The target was ubiquitin-conjugating enzyme E2 N.

Target sequence: MTGLGAPHRIIKETQRLLAEPVPGIKAEPEESNARYFHVVIAGPQDSPFEGGTFKLELFLPEYPMAAPIVRFMTKIYHPNVDKLGRICLYILKDKWSPALQIRTVLLLIQALLSAPNPDDPLANDVAEQWKANEAQAIETARAWSRP

Starting minibinder: QLEELIRLLEEFEKGKHKSDSEFLMAFIDAIIELLDSADFENEEEVEEFEDQTTEILERFLRLIFKKRKKQ

Backbone model:
Amino acid sequence: MTGLGAPHRIIKETQRLLAEPVPGIKAEPEESNARYFHVVIAGPQDSPFEGGTFKLELFLPEYPMAAPIVRFMTKIYHPNVDKLGRICLYILKDKWSPALQIRTVLLLIQALLSAPNPDDPLANDVAEQWKANEAQAIETARAWSRP
Amino acid sequence: QLEELIRLLEEFEKGKHKSDSEFLMAFIDAIIELLDSADFENEEEVEEFEDQTTEILERFLRLIFKKRKKQ
Repeated sequence: MTGLGAPHRIIKETQRLLAEPVPGIKAEPEESNARYFHVVIAGPQDSPFEGGTFKLELFLPEYPMAAPIVRFMTKIYHPNVDKLGRICLYILKDKWSPALQIRTVLLLIQALLSAPNPDDPLANDVAEQWKANEAQAIETARAWSRP
Repeated sequence: QLEELIRLLEEFEKGKHKSDSEFLMAFIDAIIELLDSADFENEEEVEEFEDQTTEILERFLRLIFKKRKKQ
């Protein structure tokens, strides 16, 4: 039942995402692999990322028992995204729950773009730069986000 | 189960957070706490929880936009 439930869940969630897209987010499964999504997130208005277009990939090898593996394929200057494009958000790691859905993950990523958190203890070099000179960090983020 | 999430959203609407990121992290922590304590009996209850959580998060995003537009 568990294995049968997981494919059904991915199919149901995929159909819903295609029928009722999240505003500003385009999510499409790979034709040959239903556990692989190509995602495009528009930089939120009034954020340092406004005007940017961010490609991400979601891979669901053990979803929903494990979190989606999420990676920014587009370079981004963000205090909660590392140099490899990985998102530093503990609900996607140690605090994942099988009750969370792909749609919620995408919304949380969008929210993180709208509300960068440089004070996160897992924060990186970018977070330190953000705290040291916010105006410059925001301009760097805008420069990286330009087409 | 969702009372804490709704309470947090109401606090955000009233401007009781220092920053948008502080609210987002509090909201995420509340989701985690609810999921740690939840006793879902079936798939429908999980989906309903997800739908309501998603709605609250979308409302948060709209409030950020509205708030920044007013400034």

All structures and binding outcomes here were predicted by computation, and none was measured.

## Mutant 1: positions 28, 32 and 68

The edits were I to E at position 28, I to T at 32 and R to M at 68. Both isoleucines had rested against target Y90 and I91, while the arginine hydrogen-bonded to the backbone of target D46 and S114. Predicted binding was greatly diminished. No reliable pose emerged, so burial of a charge at 28 was only a plausible cause.

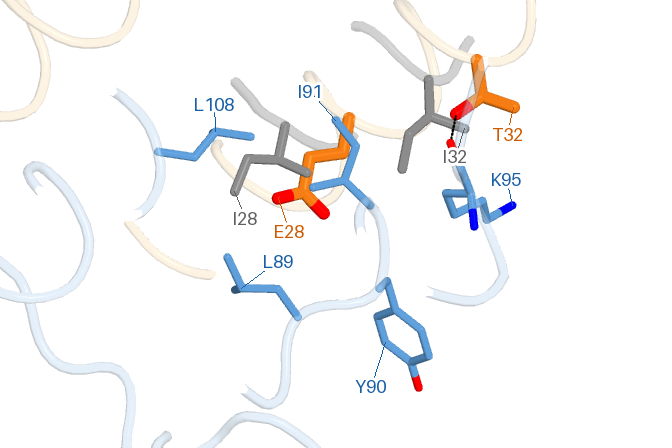
I to E at 28 and I to T at 32 near target Y90, I91 and L108, with old side chains gray, new ones orange and target residues blue. Throughout, dashed lines are the polar contacts of just the one model drawn; some don't hold up in repeat predictions, and the text doesn't count them.

## Mutant 2: position 69

K to R at position 69 replaced a lysine that grazed target D46. The prediction placed it about level with the parent sequence. Arginine only brushed target Q45 and D46, suggesting a peripheral position.

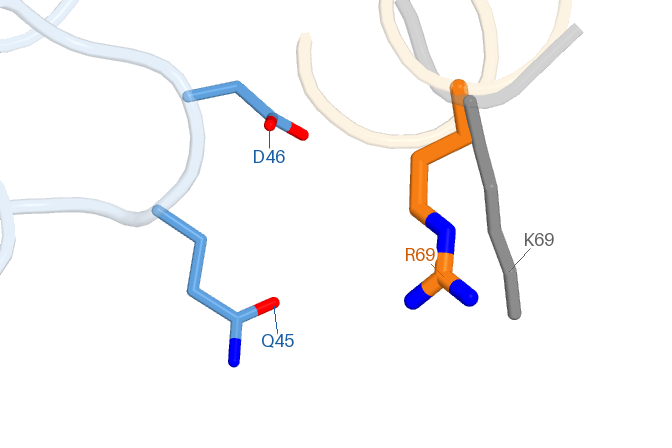
K to R at 69 beside target Q45 and D46.

## Mutant 3: positions 47, 61 and 69

E to S at position 47 came with L to M at 61 and K to H at 69. The glutamate had paired with target K12, and the leucine lay against target Q110 and A111. The computed verdict was an equivalent binder. Serine lost the salt bridge, but methionine added target P44 and S114 and histidine hydrogen-bonded to target D46, perhaps compensating.

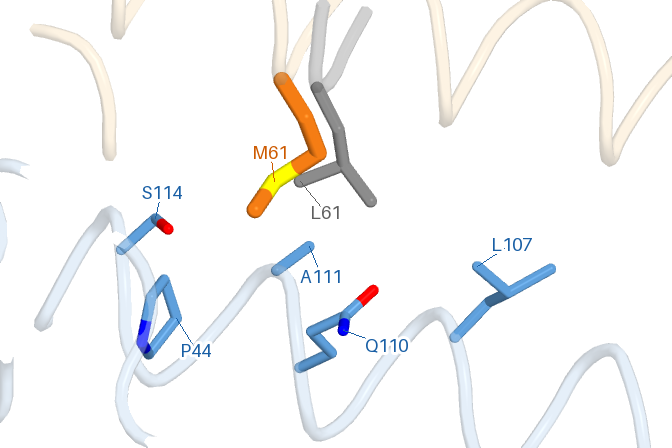
L to M at 61 among target P44, Q110, A111 and S114.

## Mutant 4: positions 29, 35 and 50

This mutant combined D to S at position 29, L to F at 35 and E to D at 50. The old acids had hydrogen-bonded to target Y90 and T104 respectively, and the leucine touched target S97 and L100. Predicted affinity fell. Binder D50 still bonded to target T104, so serine's loss of target Y90 or the bulkier phenylalanine seemed the likelier cost.

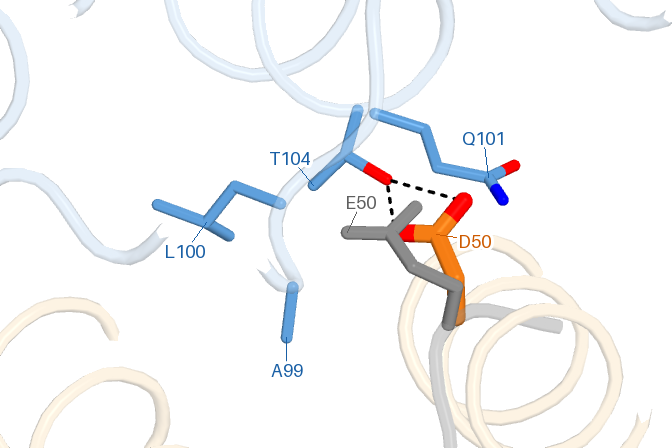
E to D at 50 near target Q101 and T104.

## Mutant 5: positions 50, 57 and 68

The edits were E to T at position 50, L to M at 57 and R to T at 68. The old residues had engaged target T104, L107/L108 and D46/S114, respectively. The effect on predicted binding was essentially nothing. The binder shifted, bringing its M57 onto target T104 and its T68 into a hydrogen bond with the backbone of target P23. New contacts may have offset lost ones.

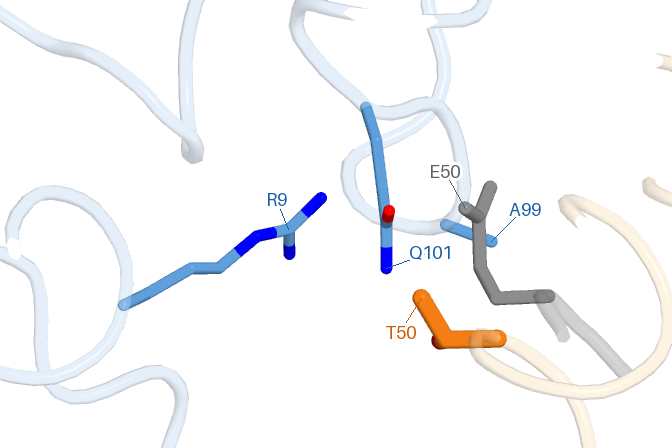
E to T at 50 near target A99 and Q101, with the old binder overlaid on the new pose.

## Mutant 6: positions 32, 57 and 65

I to F at position 32 accompanied L to E at 57 and F to Y at 65. The isoleucine had touched target Y90, I91 and K95, the leucine target L107 and L108, and the phenylalanine target Q45. Modelled binding was sharply diminished. Without a dependable pose, crowding at 32 and charge against the target leucines remained conjectures.

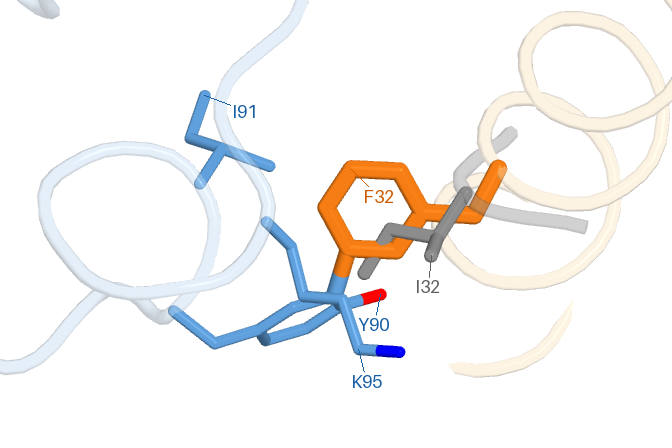
I to F at 32 beside target Y90, I91 and K95.

## Mutant 7: positions 58, 60 and 61

The edits were E to Q at position 58, F to Q at 60 and L to A at 61. The glutamate had paired with target R103, the phenylalanine grazed target A111, and the leucine covered target Q110 and A111. The prediction put this mutant far below the parent sequence. The salt bridge gave way to a hydrogen bond with the backbone of target P23, and alanine scarcely reached target S114. Lost nonpolar bulk probably contributed.

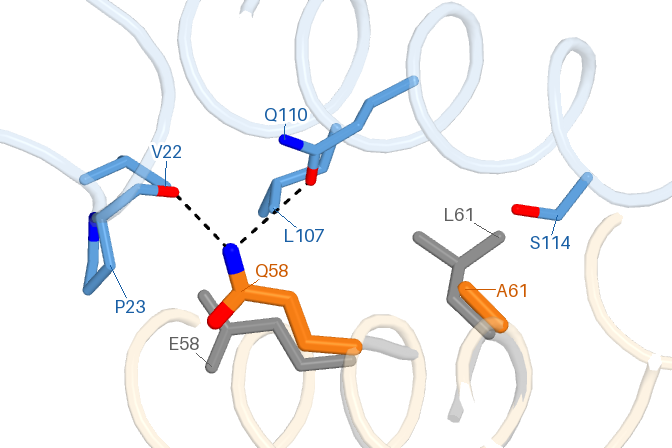
E to Q at 58 and L to A at 61 near target P23, Q110 and S114, with the old binder overlaid on the new pose.

## Mutant 8: position 47

E to D at position 47 shortened the acid paired with target K12. The computed verdict was an improved binder, which became the parent sequence. Aspartate kept the salt bridge and added a hydrogen bond to target Q101, while binder E43 also paired with target K12. The shorter acid apparently fitted this polar patch better.

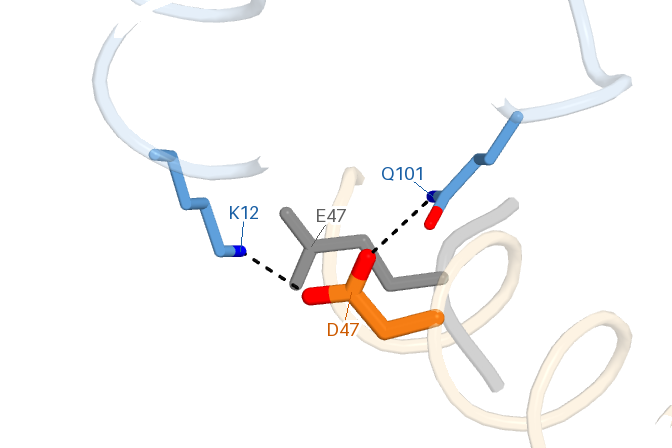
E to D at 47 with target K12 and Q101.

## Mutant 9: position 69

K to R at position 69 was repeated on the new parent sequence, where the lysine had no steady target contact. Predicted affinity stayed about the same, and the edit was not kept. Arginine again only skimmed target D46.

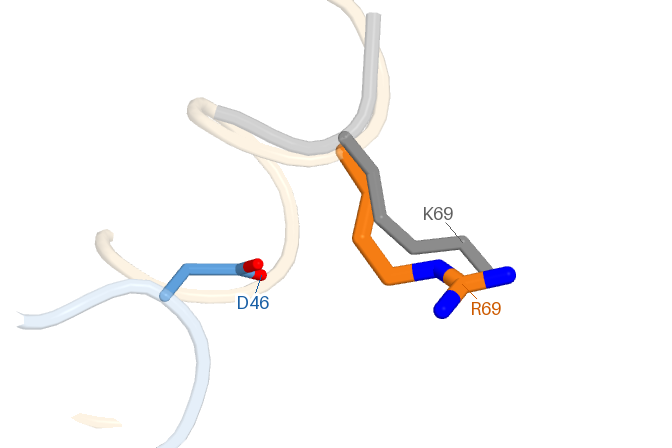
K to R at 69 beside target D46.

## Mutant 10: position 57

L to E at position 57 replaced a leucine resting on target L108. Its effect was to reduce predicted binding. Glutamate paired with target R103 and hydrogen-bonded to target T104, but the pose moved and binder I28 left target L89 and I91. Satisfying the charge seemed to cost hydrophobic packing elsewhere.

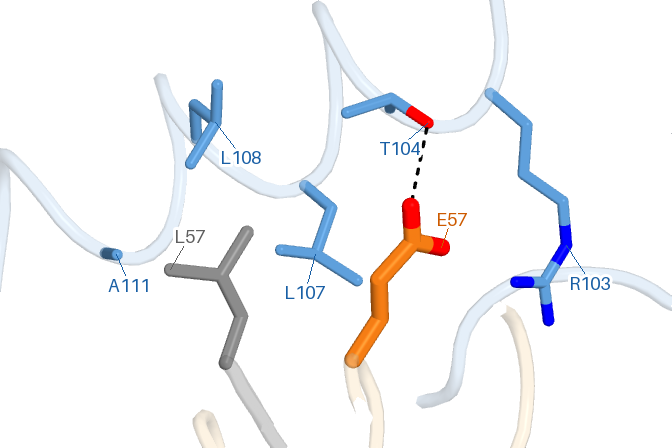
L to E at 57 among target R103, T104, L107 and L108.

## Mutant 11: positions 25, 35 and 57

The edits were M to V at position 25, L to K at 35 and L to Y at 57. The old residues had touched target N117, S97/L100 and L108, respectively. Predicted binding was greatly diminished. Tyrosine engaged target L107, L108 and A111, but valine and lysine hardly reached the target, and binder I31 lost target I91. Looser packing along the binder's second helix was a likely cause.

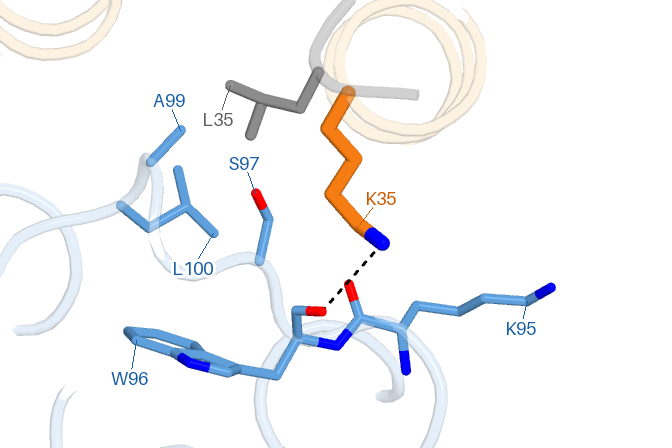
L to K at 35 near target S97, A99 and L100.

## Mutant 12: positions 46, 50 and 69

V to N at position 46 came with E to D at 50 and K to R at 69. The valine had touched target A99 and the glutamate target Q101, while the lysine had no steady partner. Predicted affinity rose, and all three edits were carried forward.

Asparagine hydrogen-bonded to target Q101 and the backbone of target A99, aspartate engaged target R103 and T104, and arginine lay against target D46. The richer polar network probably helped, though no edit was isolated, and the same aspartate had featured in the setback of mutant 4.

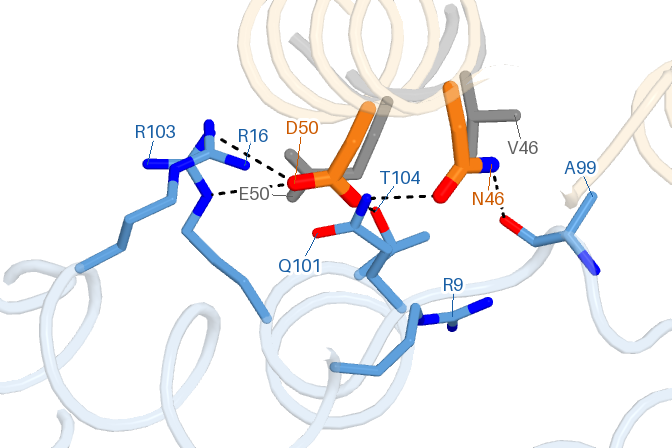
E to D at 50 and V to N at 46 near target A99, Q101, R103 and T104.

## Mutant 13: positions 32, 43 and 50

The edits were I to L at position 32, E to Q at 43 and D to E at 50. The isoleucine had touched target Y90, I91 and K95, and the acids paired with target K12 and R103, respectively. The prediction placed the mutant below the parent sequence. Both salt bridges disappeared and leucine missed target K95, any of which might have mattered.

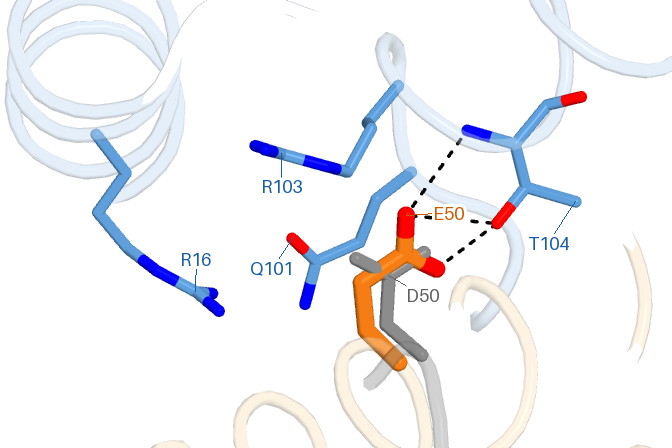
D to E at 50 near target Q101, R103 and T104.

## Mutant 14: position 68

R to L at position 68 replaced the arginine bonded to the backbone of target D46 and S114. The computed verdict was a severely impaired binder. Leucine, whose side chain cannot donate hydrogen bonds, settled on target S114 and A115. The pose shifted, and distant binder F40 lost target M65 and P98. Arginine probably anchored the parent pose, although mutant 5 had tolerated threonine in a rearranged interface.

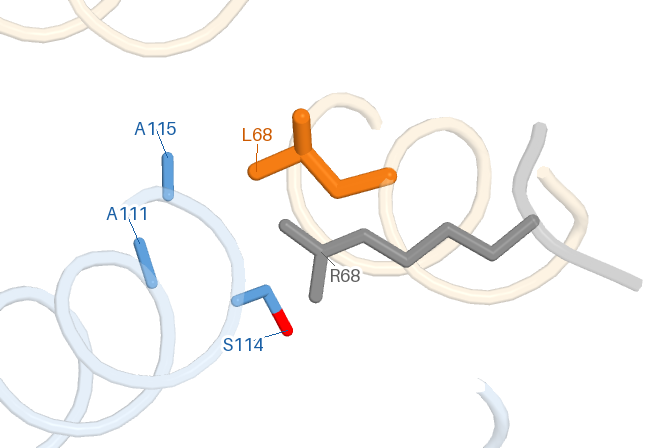
R to L at 68 near target S114 and A115, with the old binder overlaid on the new pose.

## Mutant 15: positions 20, 31 and 64

This mutant combined D to P at position 20, I to L at 31 and I to L at 64. Binder I31 had rested on target I91, while binder D20 and I64 grazed target A115 and S114, respectively. Predicted affinity rose, and the edits were kept. Binder L64 now sat against target S114 and binder L57 regained target L107, while the other two edited sites kept their contacts. These small differences did not clearly explain the gain.

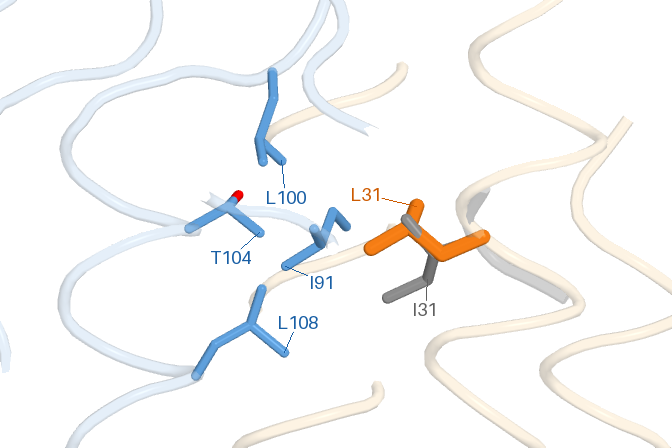
I to L at 31 near target I91, L100 and L108.

## Mutant 16: positions 21, 24 and 61

The edits were S to K at position 21, L to F at 24 and L to H at 61. The old residues had touched target A115/N117, A111/L112 and Q110/A111, respectively. Together the edits reduced predicted binding. Lysine paired with target D119 and histidine hydrogen-bonded to target S114, but phenylalanine spread onto target L108 as binder I28 lost it. The new contacts may have displaced better packing.

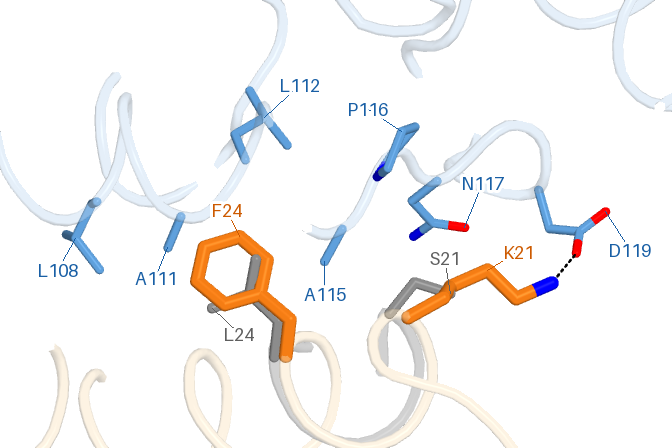
L to F at 24 and S to K at 21 near target L108, A111, N117 and D119.

## The resulting design

Mutant 15 was best overall, with predicted binding far better than the start. It carried P20, L31, N46, D47, D50, L64 and R69.

Final sequence: QLEELIRLLEEFEKGKHKSPSEFLMAFIDALIELLDSADFENEEENDEFDDQTTEILERFLRLLFKKRRKQ

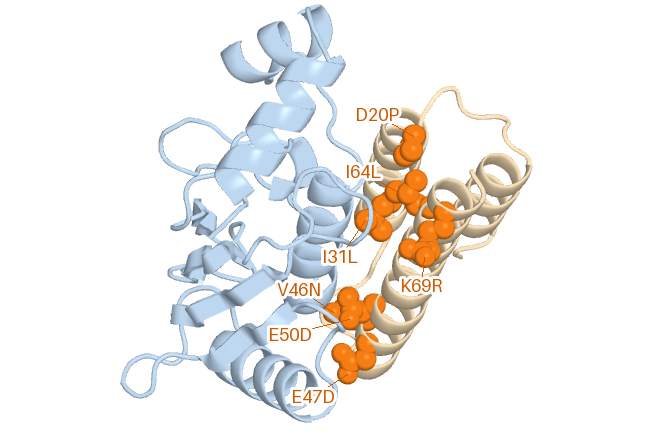
The final complex, with the target pale blue, the binder pale orange and side chains that differ from the start as orange spheres.

The predictions favored nonpolar side chains at binder positions 24, 25, 28, 31, 32, 35, 57 and 61, covering the target surface around Y90, I91, L100, L108 and A111. Beside this core, they favored acids at binder 43, 47 and 50, with short aspartates at the latter two, facing target K12, R16, Q101 and T104. Hydrogen bonds from binder D29, N46 and R68 lined the edges, while position 69 accepted either lysine or arginine.

The clearest substitutions to avoid were glutamate at 57 and leucine at 68, each tested alone. Combined edits also argued, less directly, against charge at 28 or 35 and against shrinking 61 to alanine. New salt bridges were not favored when they came with lost packing in the core.